The target is oligoribonuclease.

Target sequence: MQTPANGLVQPLVWVDLEMTGLDPETDAIVEIAVIVTDGALDRMIEGPDLVVSAEEGALAAMVPVVAEMHAKSGLTDAVRRSPLTVADAERQILDFVRQHVPEARTAPLAGNTIHADRMFLRRHMPALEAWVHYRNVDVSTVKELARRWYPEAKVAAPTKGGGHRALADIRESIAELRYYREAIFR

Starting binder sequence: GLTYTAKFFESDDPNSEGATIYVKDDNGKSTAIDIIEFKLNENGEYTIKHYPPENGYTEEEKEELFKENPEIKEAVEKAVDYLLFKLFK

Predicted structure:
Amino acid sequence: MQTPANGLVQPLVWVDLEMTGLDPETDAIVEIAVIVTDGALDRMIEGPDLVVSAEEGALAAMVPVVAEMHAKSGLTDAVRRSPLTVADAERQILDFVRQHVPEARTAPLAGNTIHADRMFLRRHMPALEAWVHYRNVDVSTVKELARRWYPEAKVAAPTKGGGHRALADIRESIAELRYYREAIFR
Amino acid sequence: GLTYTAKFFESDDPNSEGATIYVKDDNGKSTAIDIIEFKLNENGEYTIKHYPPENGYTEEEKEELFKENPEIKEAVEKAVDYLLFKLFK
């Protein structure tokens, strides 16, 4: 394979989820966003940011701090208005990913603490989870190594805005990995 | 009834982060019940430390709150887990 149709070399599929809690068996995905990048992080192709409907019972079961966070970001109101089931959202995200990553199992899943997102994908969006490579590119792993081996670089890292919406959080994760590439990779 | 919230803050130590846990009454007044610090030690191990807030519940008042309201204790524990996840994400 020379170059994919979109010109992305060694693509990464960046995902972020917002959820009603941390247990993939009992909690729901309420937002998913995707960005596809090349391996050098020179190109970013932003995909959809989709709000997923949830039953009122799932929203009511959120612990209060989660409920407050999602209410403040506007996500809870958007969830109530969303016509998309989790299956509808998976289909749209996967259509976008396939457009830029035309072969299954070739692009790693990327993000921050991405193993947690991956557990939710395996449970609730298995077609999407199966499309990405089994390996992860997890910025949190790089951060943990920076804390241990390069503490000055960790302290100097840019402060994240702390947004609670998925697409913006992906942009911050990519910027964070770019920072560490320059700061600690030789 | 009582609800709760948490607000993250950075400590003076660059290898630690923290949050203040509040309970909120029906009038919307928030009172601090715990300060939680998450610190990475020199061996790469995370430690979690609890400090009583100066202008909030004493340790005894917190223990009584949780004894009388075990569902609030559980909810606070889940909230701390979620906030740690969001913080380190």
């Amino acid at each position: 394979m020379q170059t994919p149709a979109n010109g992305l070399v060694q693509p990464l599929v960046w995902v972020d989820l917002e959820m009603t809690g941390l247990d993939p068996e009992t909690d729901a995905i309420v937002e998913i966003a995707v960005i596809v990048t090349d391996g050098a992080l020179d190109r970013m192709i932003e995909g959809p940011d989709l709000v997923v409907s949830a039953e009122e019972g799932a929203l009511a079961a959120m612990v209060p701090v989660v409920a407050e966070m999602h209410a403040k970001s506007g996500l809870t109101d958007a969830v109530r208005r969303s016509p998309l089931t989790v299956a509808d959202a998976e289909r749209q995200i996967l259509d976008f990913v396939r457009q830029h990553v035309p072969e299954a199992r070739t692009a790693p899943l990327a993000g921050n603490t991405i193993h947690a997102d991956r557990m939710f994908l395996r449970r609730h969006m298995p077609a999407l989870e199966a499309w990405v490579h089994y390996r992860n590119v997890d910025v949190s792993t790089v951060k943990e190594l920076a804390r241990r081996w390069y503490p000055e670089a960790k302290v100097a890292a840019p402060t994240k805005g702390g947004g609670h919406r998925a697409l913006a959080d992906i942009r911050e994760s990519i910027a964070e990995l770019r920072y560490y590439r320059e700061a600690i990779f030789r | 009834g009582l609800t709760y919230t948490a607000k993250f803050f950075e400590s003076d130590d660059p290898n630690s982060e923290g949050a203040t846990i509040y309970v909120k009454d029906d009038n919307g007044k928030s009172t601090a019940i715990d300060i939680i610090e998450f610190k990475l030690n020199e061996n790469g191990e995370y430690t979690i430390k609890h400090y009583p807030p100066e202008n909030g519940y004493t340790e005894e008042e917190k223990e009584e709150l949780f004894k009388e309201n075990p569902e609030i204790k559980e909810a606070v524990e889940k909230a701390v887990d979620y906030l740690l996840f969001k913080l380190f994400k």

All structures and effects described here come from computational prediction, not measurement.

## Variant 1

Problem: K89E reverses the charge of the binder's last residue, in a loop. The model cannot place the starting binder reliably, so its original contacts are unknown. Does the ranking move?

Solution: It stays about the same. Placement remains uncertain, and the start is still the best design so far.

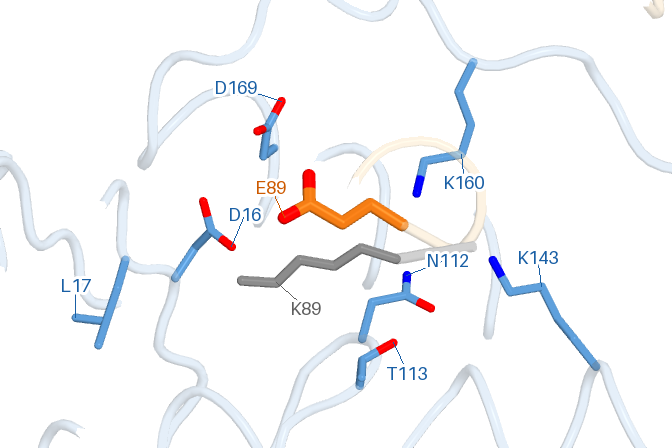
K89E is shown with target D16, K143 and K160, with the old side chain gray, the new one orange and target residues blue. In every panel, a dashed line is a polar contact in that particular model; only those that persist from model to model count as bonds in the text.

## Variant 2

Problem: L83F puts an aromatic ring in the binder's helix 2, replacing a leucine with no known partner. What follows?

Solution: Predicted binding is essentially unchanged. F83 rests against target M69, but this nonpolar contact brings no evident gain, and the edit is not kept.

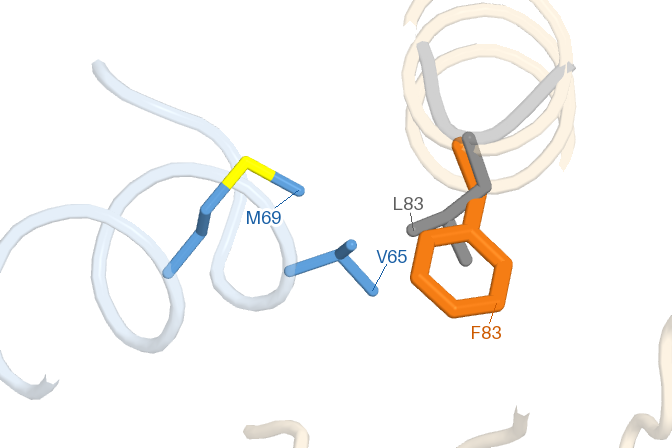
L83F is shown with target V65 and M69.

## Variant 3

Problem: P14L replaces a loop proline, and F85L removes a ring from helix 2. Neither original residue has established contacts. How does the pair fare?

Solution: It ranks lower and is dropped. With no dependable pose, neither edit can be singled out as the cause.

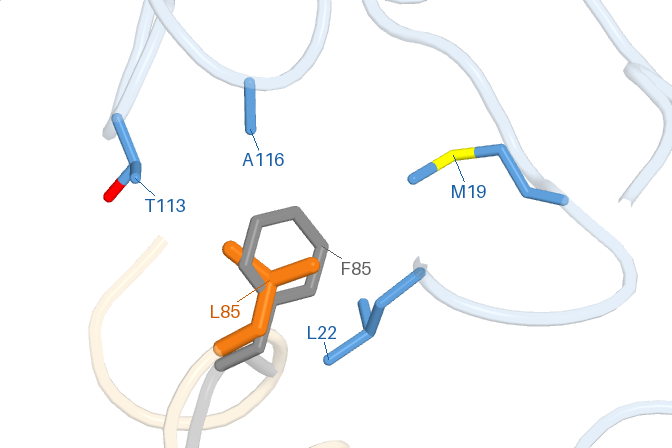
F85L is shown with target M19, L22, T113 and A116.

## Variant 4

Problem: L83V swaps the helix 2 leucine, whose contacts are unknown, for a smaller side chain. Does this matter?

Solution: Predicted affinity holds roughly level, so L83 stays. The binder still has no settled position.

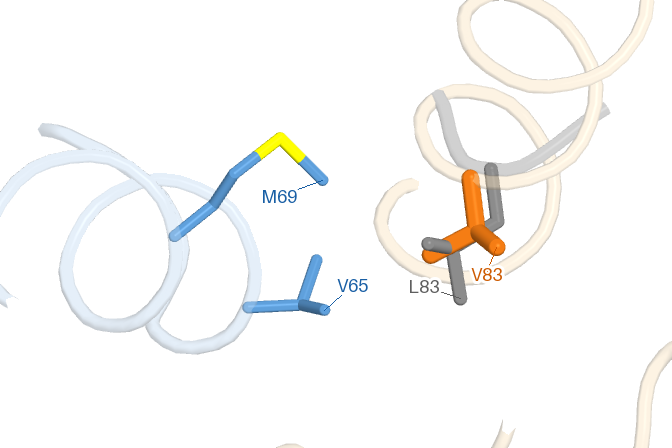
L83V is shown with target V65 and M69.

## Variant 5

Problem: K89Y trades the terminal lysine, with no assigned partner, for an uncharged aromatic residue. What is the effect?

Solution: By the model, the variant is less likely to bind, and it is set aside. Its pose is too uncertain to explain why.

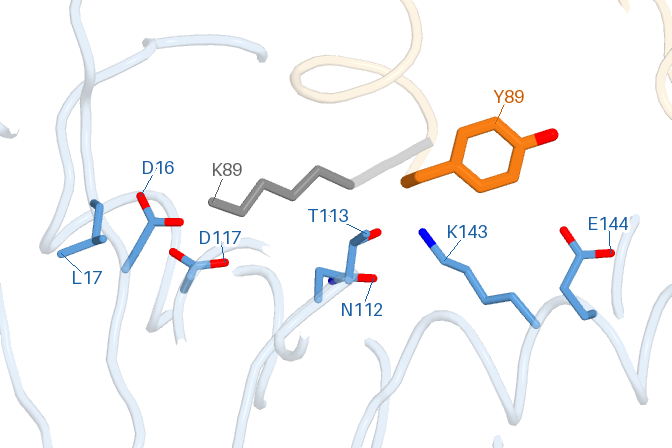
K89Y is shown with target D16, D117, K143 and E144.

## Variant 6

Problem: K78D puts a short, acidic side chain in helix 2, where the lysine's contacts are undetermined. How does it rank?

Solution: It ranks lower, so K78 stays. No reliable pose emerges, though aspartate's weak tendency to form helices may contribute.

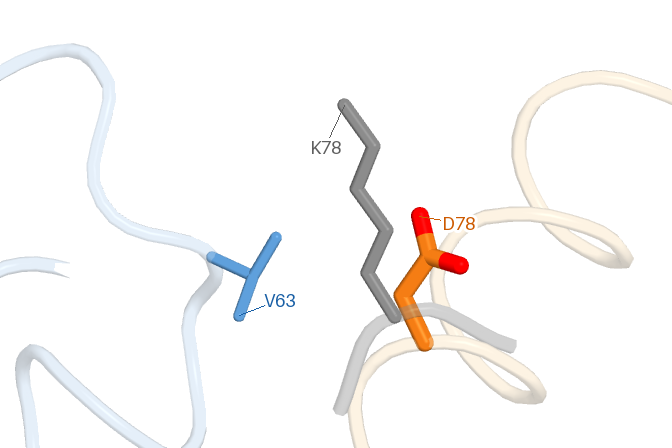
K78D is shown with target V63.

## Variant 7

Problem: K89R keeps the positive charge of the terminal lysine, whose partners remain unknown. Does arginine make a difference?

Solution: The ranking hardly shifts, and K89 is retained. R89 forms salt bridges with target D16 and D117 and a hydrogen bond to the backbone of target N112, while its own backbone bonds to target K143. A positive charge appears to suit this acidic spot, without arginine offering an advantage.

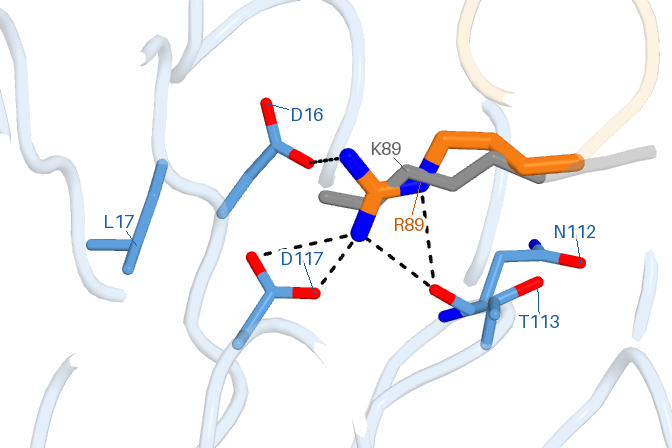
K89R is shown with target D16, N112 and D117.

## Variant 8

Problem: L83Y brings a ring and a hydroxyl to helix 2, again replacing the leucine with unresolved contacts. What happens?

Solution: Predicted binding is about the same, and the pose stays uncertain. None of the replacements at position 83 displaces the start as the best design so far.

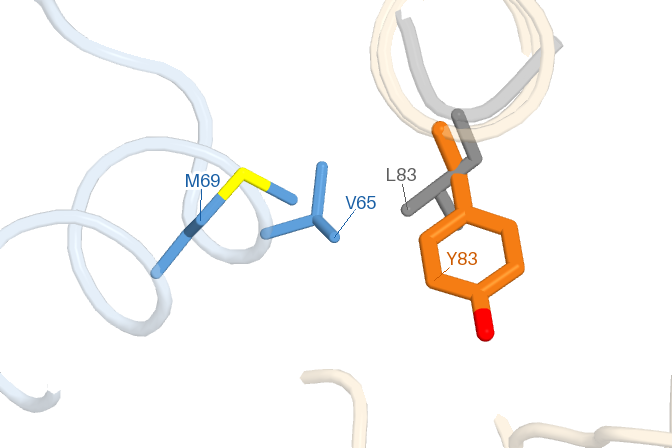
L83Y is shown with target V65 and M69.

## Variant 9

Problem: Y4P puts proline in strand 1, in place of a tyrosine with no established contacts. How does predicted affinity respond?

Solution: Predicted affinity increases, making this the best design so far. The binder now has a defined pose, with P4 against target P64. The compact ring may fit there more readily than a bulky tyrosine.

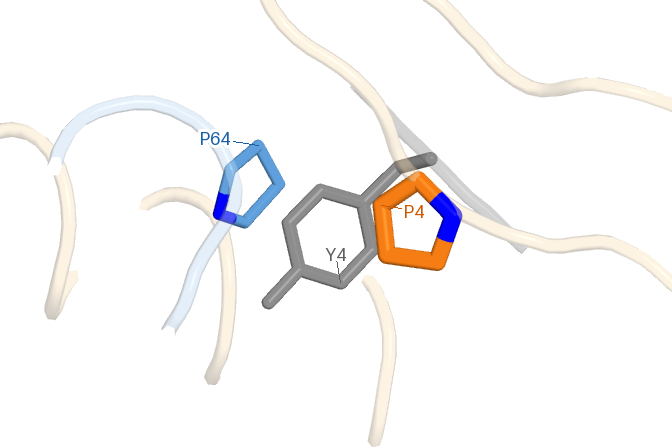
Y4P is shown with target P64, with the earlier binder overlaid on the variant's pose.

## Variant 10

Problem: With Y4P carried forward, E42D shortens an acidic loop residue that only grazes target V155. Is there an effect?

Solution: The variant ranks about level and is not kept. D42 also just brushes V155, suggesting that this position contributes little.

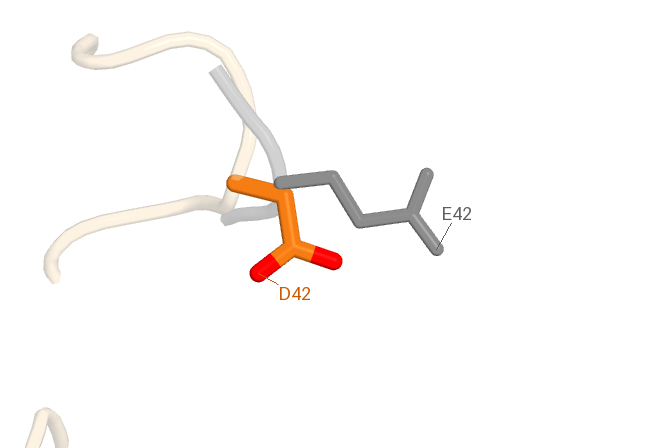
E42D is shown, with no target residue near enough to draw.

## Variant 11

Problem: F8E replaces a strand 1 ring that touches target V65, E68 and M69. Alongside it, A79S adds a hydroxyl to a helix 2 residue lying against target V65. What do they do together?

Solution: The variant ranks far higher and becomes the best design so far. E8 still touches target E68 and M69, while S79 keeps the V65 contact and adds a hydrogen bond to its backbone. Elsewhere, binder K86 stops packing against target H164. The new bond and a negative charge near target K72 may both help, but the effects of the edits cannot be separated.

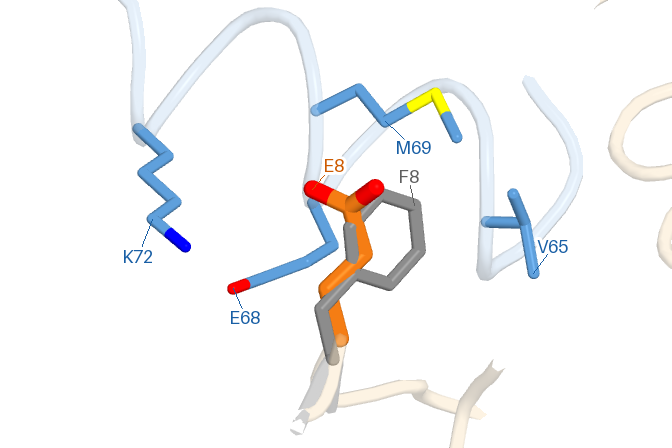
F8E is shown with target V65, E68, M69 and K72.

## Variant 12

Problem: F38V shrinks a strand 3 residue that has no consistent contact with the target. What does the model predict?

Solution: Predicted binding is improved, and F38V joins the best design so far. V38 makes no lasting target contact either. Binder K86 gains a hydrogen bond to target H164 and loses a salt bridge to target E18, while binder F85 leaves target A116. The effect is probably indirect, and these contacts do not clearly explain it.

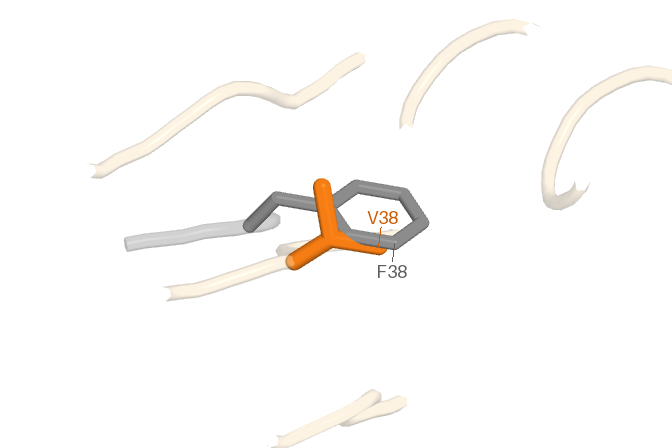
F38V is shown, with no target residue near enough to draw.

## Variant 13

Problem: S79Y enlarges the helix 2 serine that touches target V65 and hydrogen bonds to its backbone. How does tyrosine compare?

Solution: Predicted affinity decreases sharply, so S79 stays. The model can no longer place the binder reliably, perhaps because the ring is too large for a spot that accommodates alanine or serine.

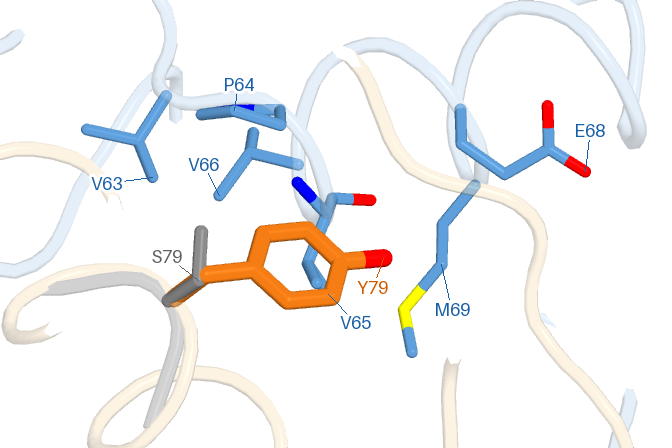
S79Y is shown with target V63, P64, V65, V66 and M69, with the variant overlaid on the earlier pose.

## Variant 14

Problem: S79A and Y82F each remove a hydroxyl from helix 2. S79 touches target V65 and bonds to its backbone, while Y82 lies against target L22, V66 and M69. What is the result?

Solution: The pair is expected to reduce affinity greatly and is dropped. A79 touches V65 without the hydrogen bond, and F82 keeps the tyrosine's partners and adds V65. Binder E8 loses a salt bridge to target K72 and binder K86 its bond to target H164, although the backbone of binder G44 gains a hydrogen bond to target R147. Lost polar contacts may explain the decline, but neither edit can be blamed alone.

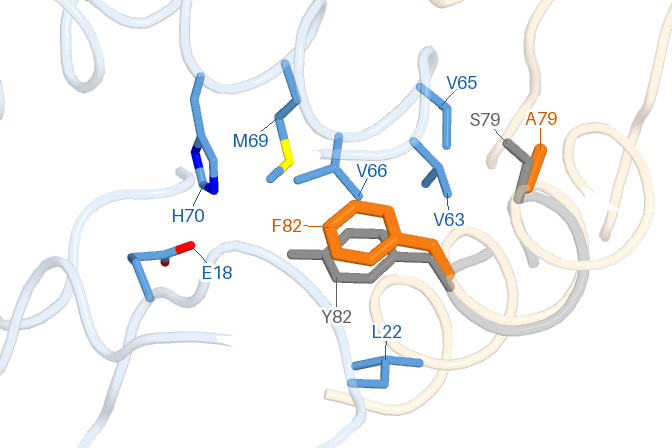
Y82F and S79A are shown with target L22, V65, V66 and M69.

## Variant 15

Problem: F85Y adds a hydroxyl to a helix 2 ring that sits against target M19 and L22. Does the ranking change?

Solution: It is much the same, and F85 stays. Y85 touches L22 but not M19, which suggests some tolerance in how this ring sits.

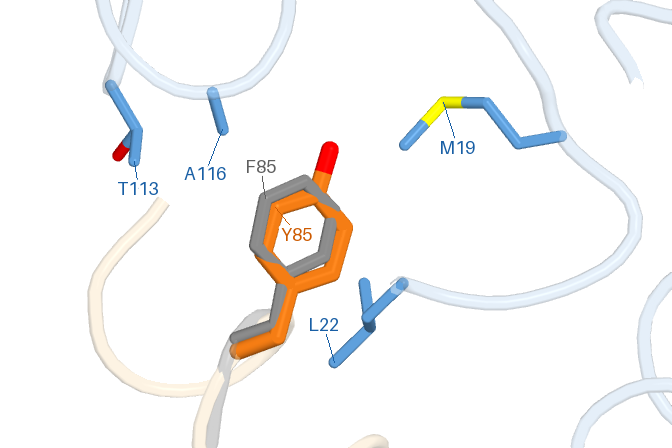
F85Y is shown with target M19, L22, T113 and A116.

## Variant 16

Problem: G44N adds a side chain in strand 4, where glycine scarcely reaches target R147. K89L replaces the terminal lysine, which forms salt bridges with target D16 and D117, touches N112, and bonds through its backbone to target K143 and K160. How does the combination fare?

Solution: Predicted binding is reduced, and neither edit is kept. N44 touches R147 and bonds to its backbone, but L89 retains only the bond to K143. Binder E8 also loses its salt bridge to target K72, S79 its bond to target V65, and F85 its contact with target M19. Losing the lysine's charge pairing is a plausible cause, though G44N may contribute.

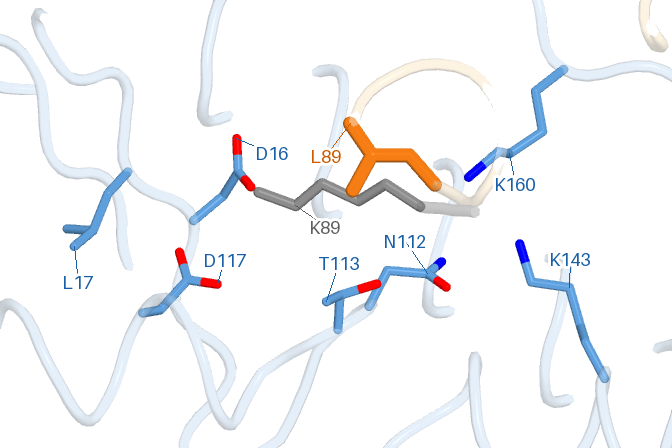
K89L is shown with target D16, N112, D117, K143 and K160.

## What the predictions favor

The best design overall is variant 12, which carries Y4P, F8E, F38V and A79S. It ranks far higher than the start and has a confidently predicted interface.

Final binder sequence: GLTPTAKEFESDDPNSEGATIYVKDDNGKSTAIDIIEVKLNENGEYTIKHYPPENGYTEEEKEELFKENPEIKEAVEKSVDYLLFKLFK

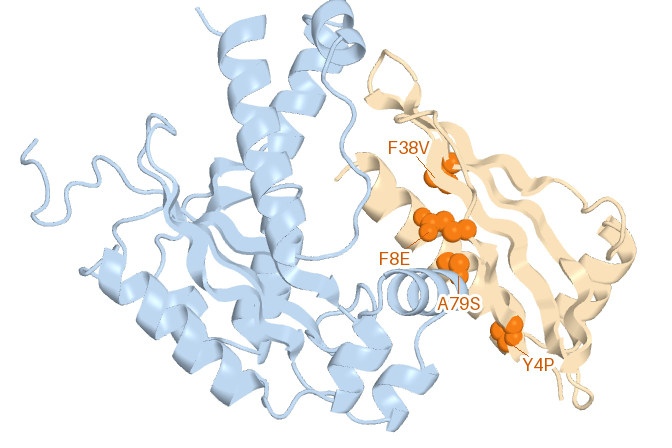
The final complex is shown with the target pale blue, the binder pale orange and side chains that differ from the start as orange spheres.

The predictions favor close packing along the target's stretch from V63 to M69. Binder P4, A6 and A75 meet target P64 with compact side chains, while K78 touches target V63 and L83 touches target V65. Binder position 79 appears to need a small residue, with serine also able to bond to the V65 backbone. Aromatic residues cover the neighboring nonpolar surface: Y82 lies on target L22, V66 and M69, and F85 on target M19 and L22. Tyrosine serves about equally at position 85.

Around this patch, the favored design offers complementary polar groups. Binder E8 and E10 pair with target K72, binder K86 bonds to target H164, and binder K89 pairs with target D16 and D117. Away from the interface, valine is preferred to phenylalanine at binder position 38.

The predictions argue most strongly against a bulky residue at 79 and against removing the hydroxyls at 79 and 82 together. They also disfavor G44N with K89L and, in the starting design, K78D, K89Y and P14L with F85L.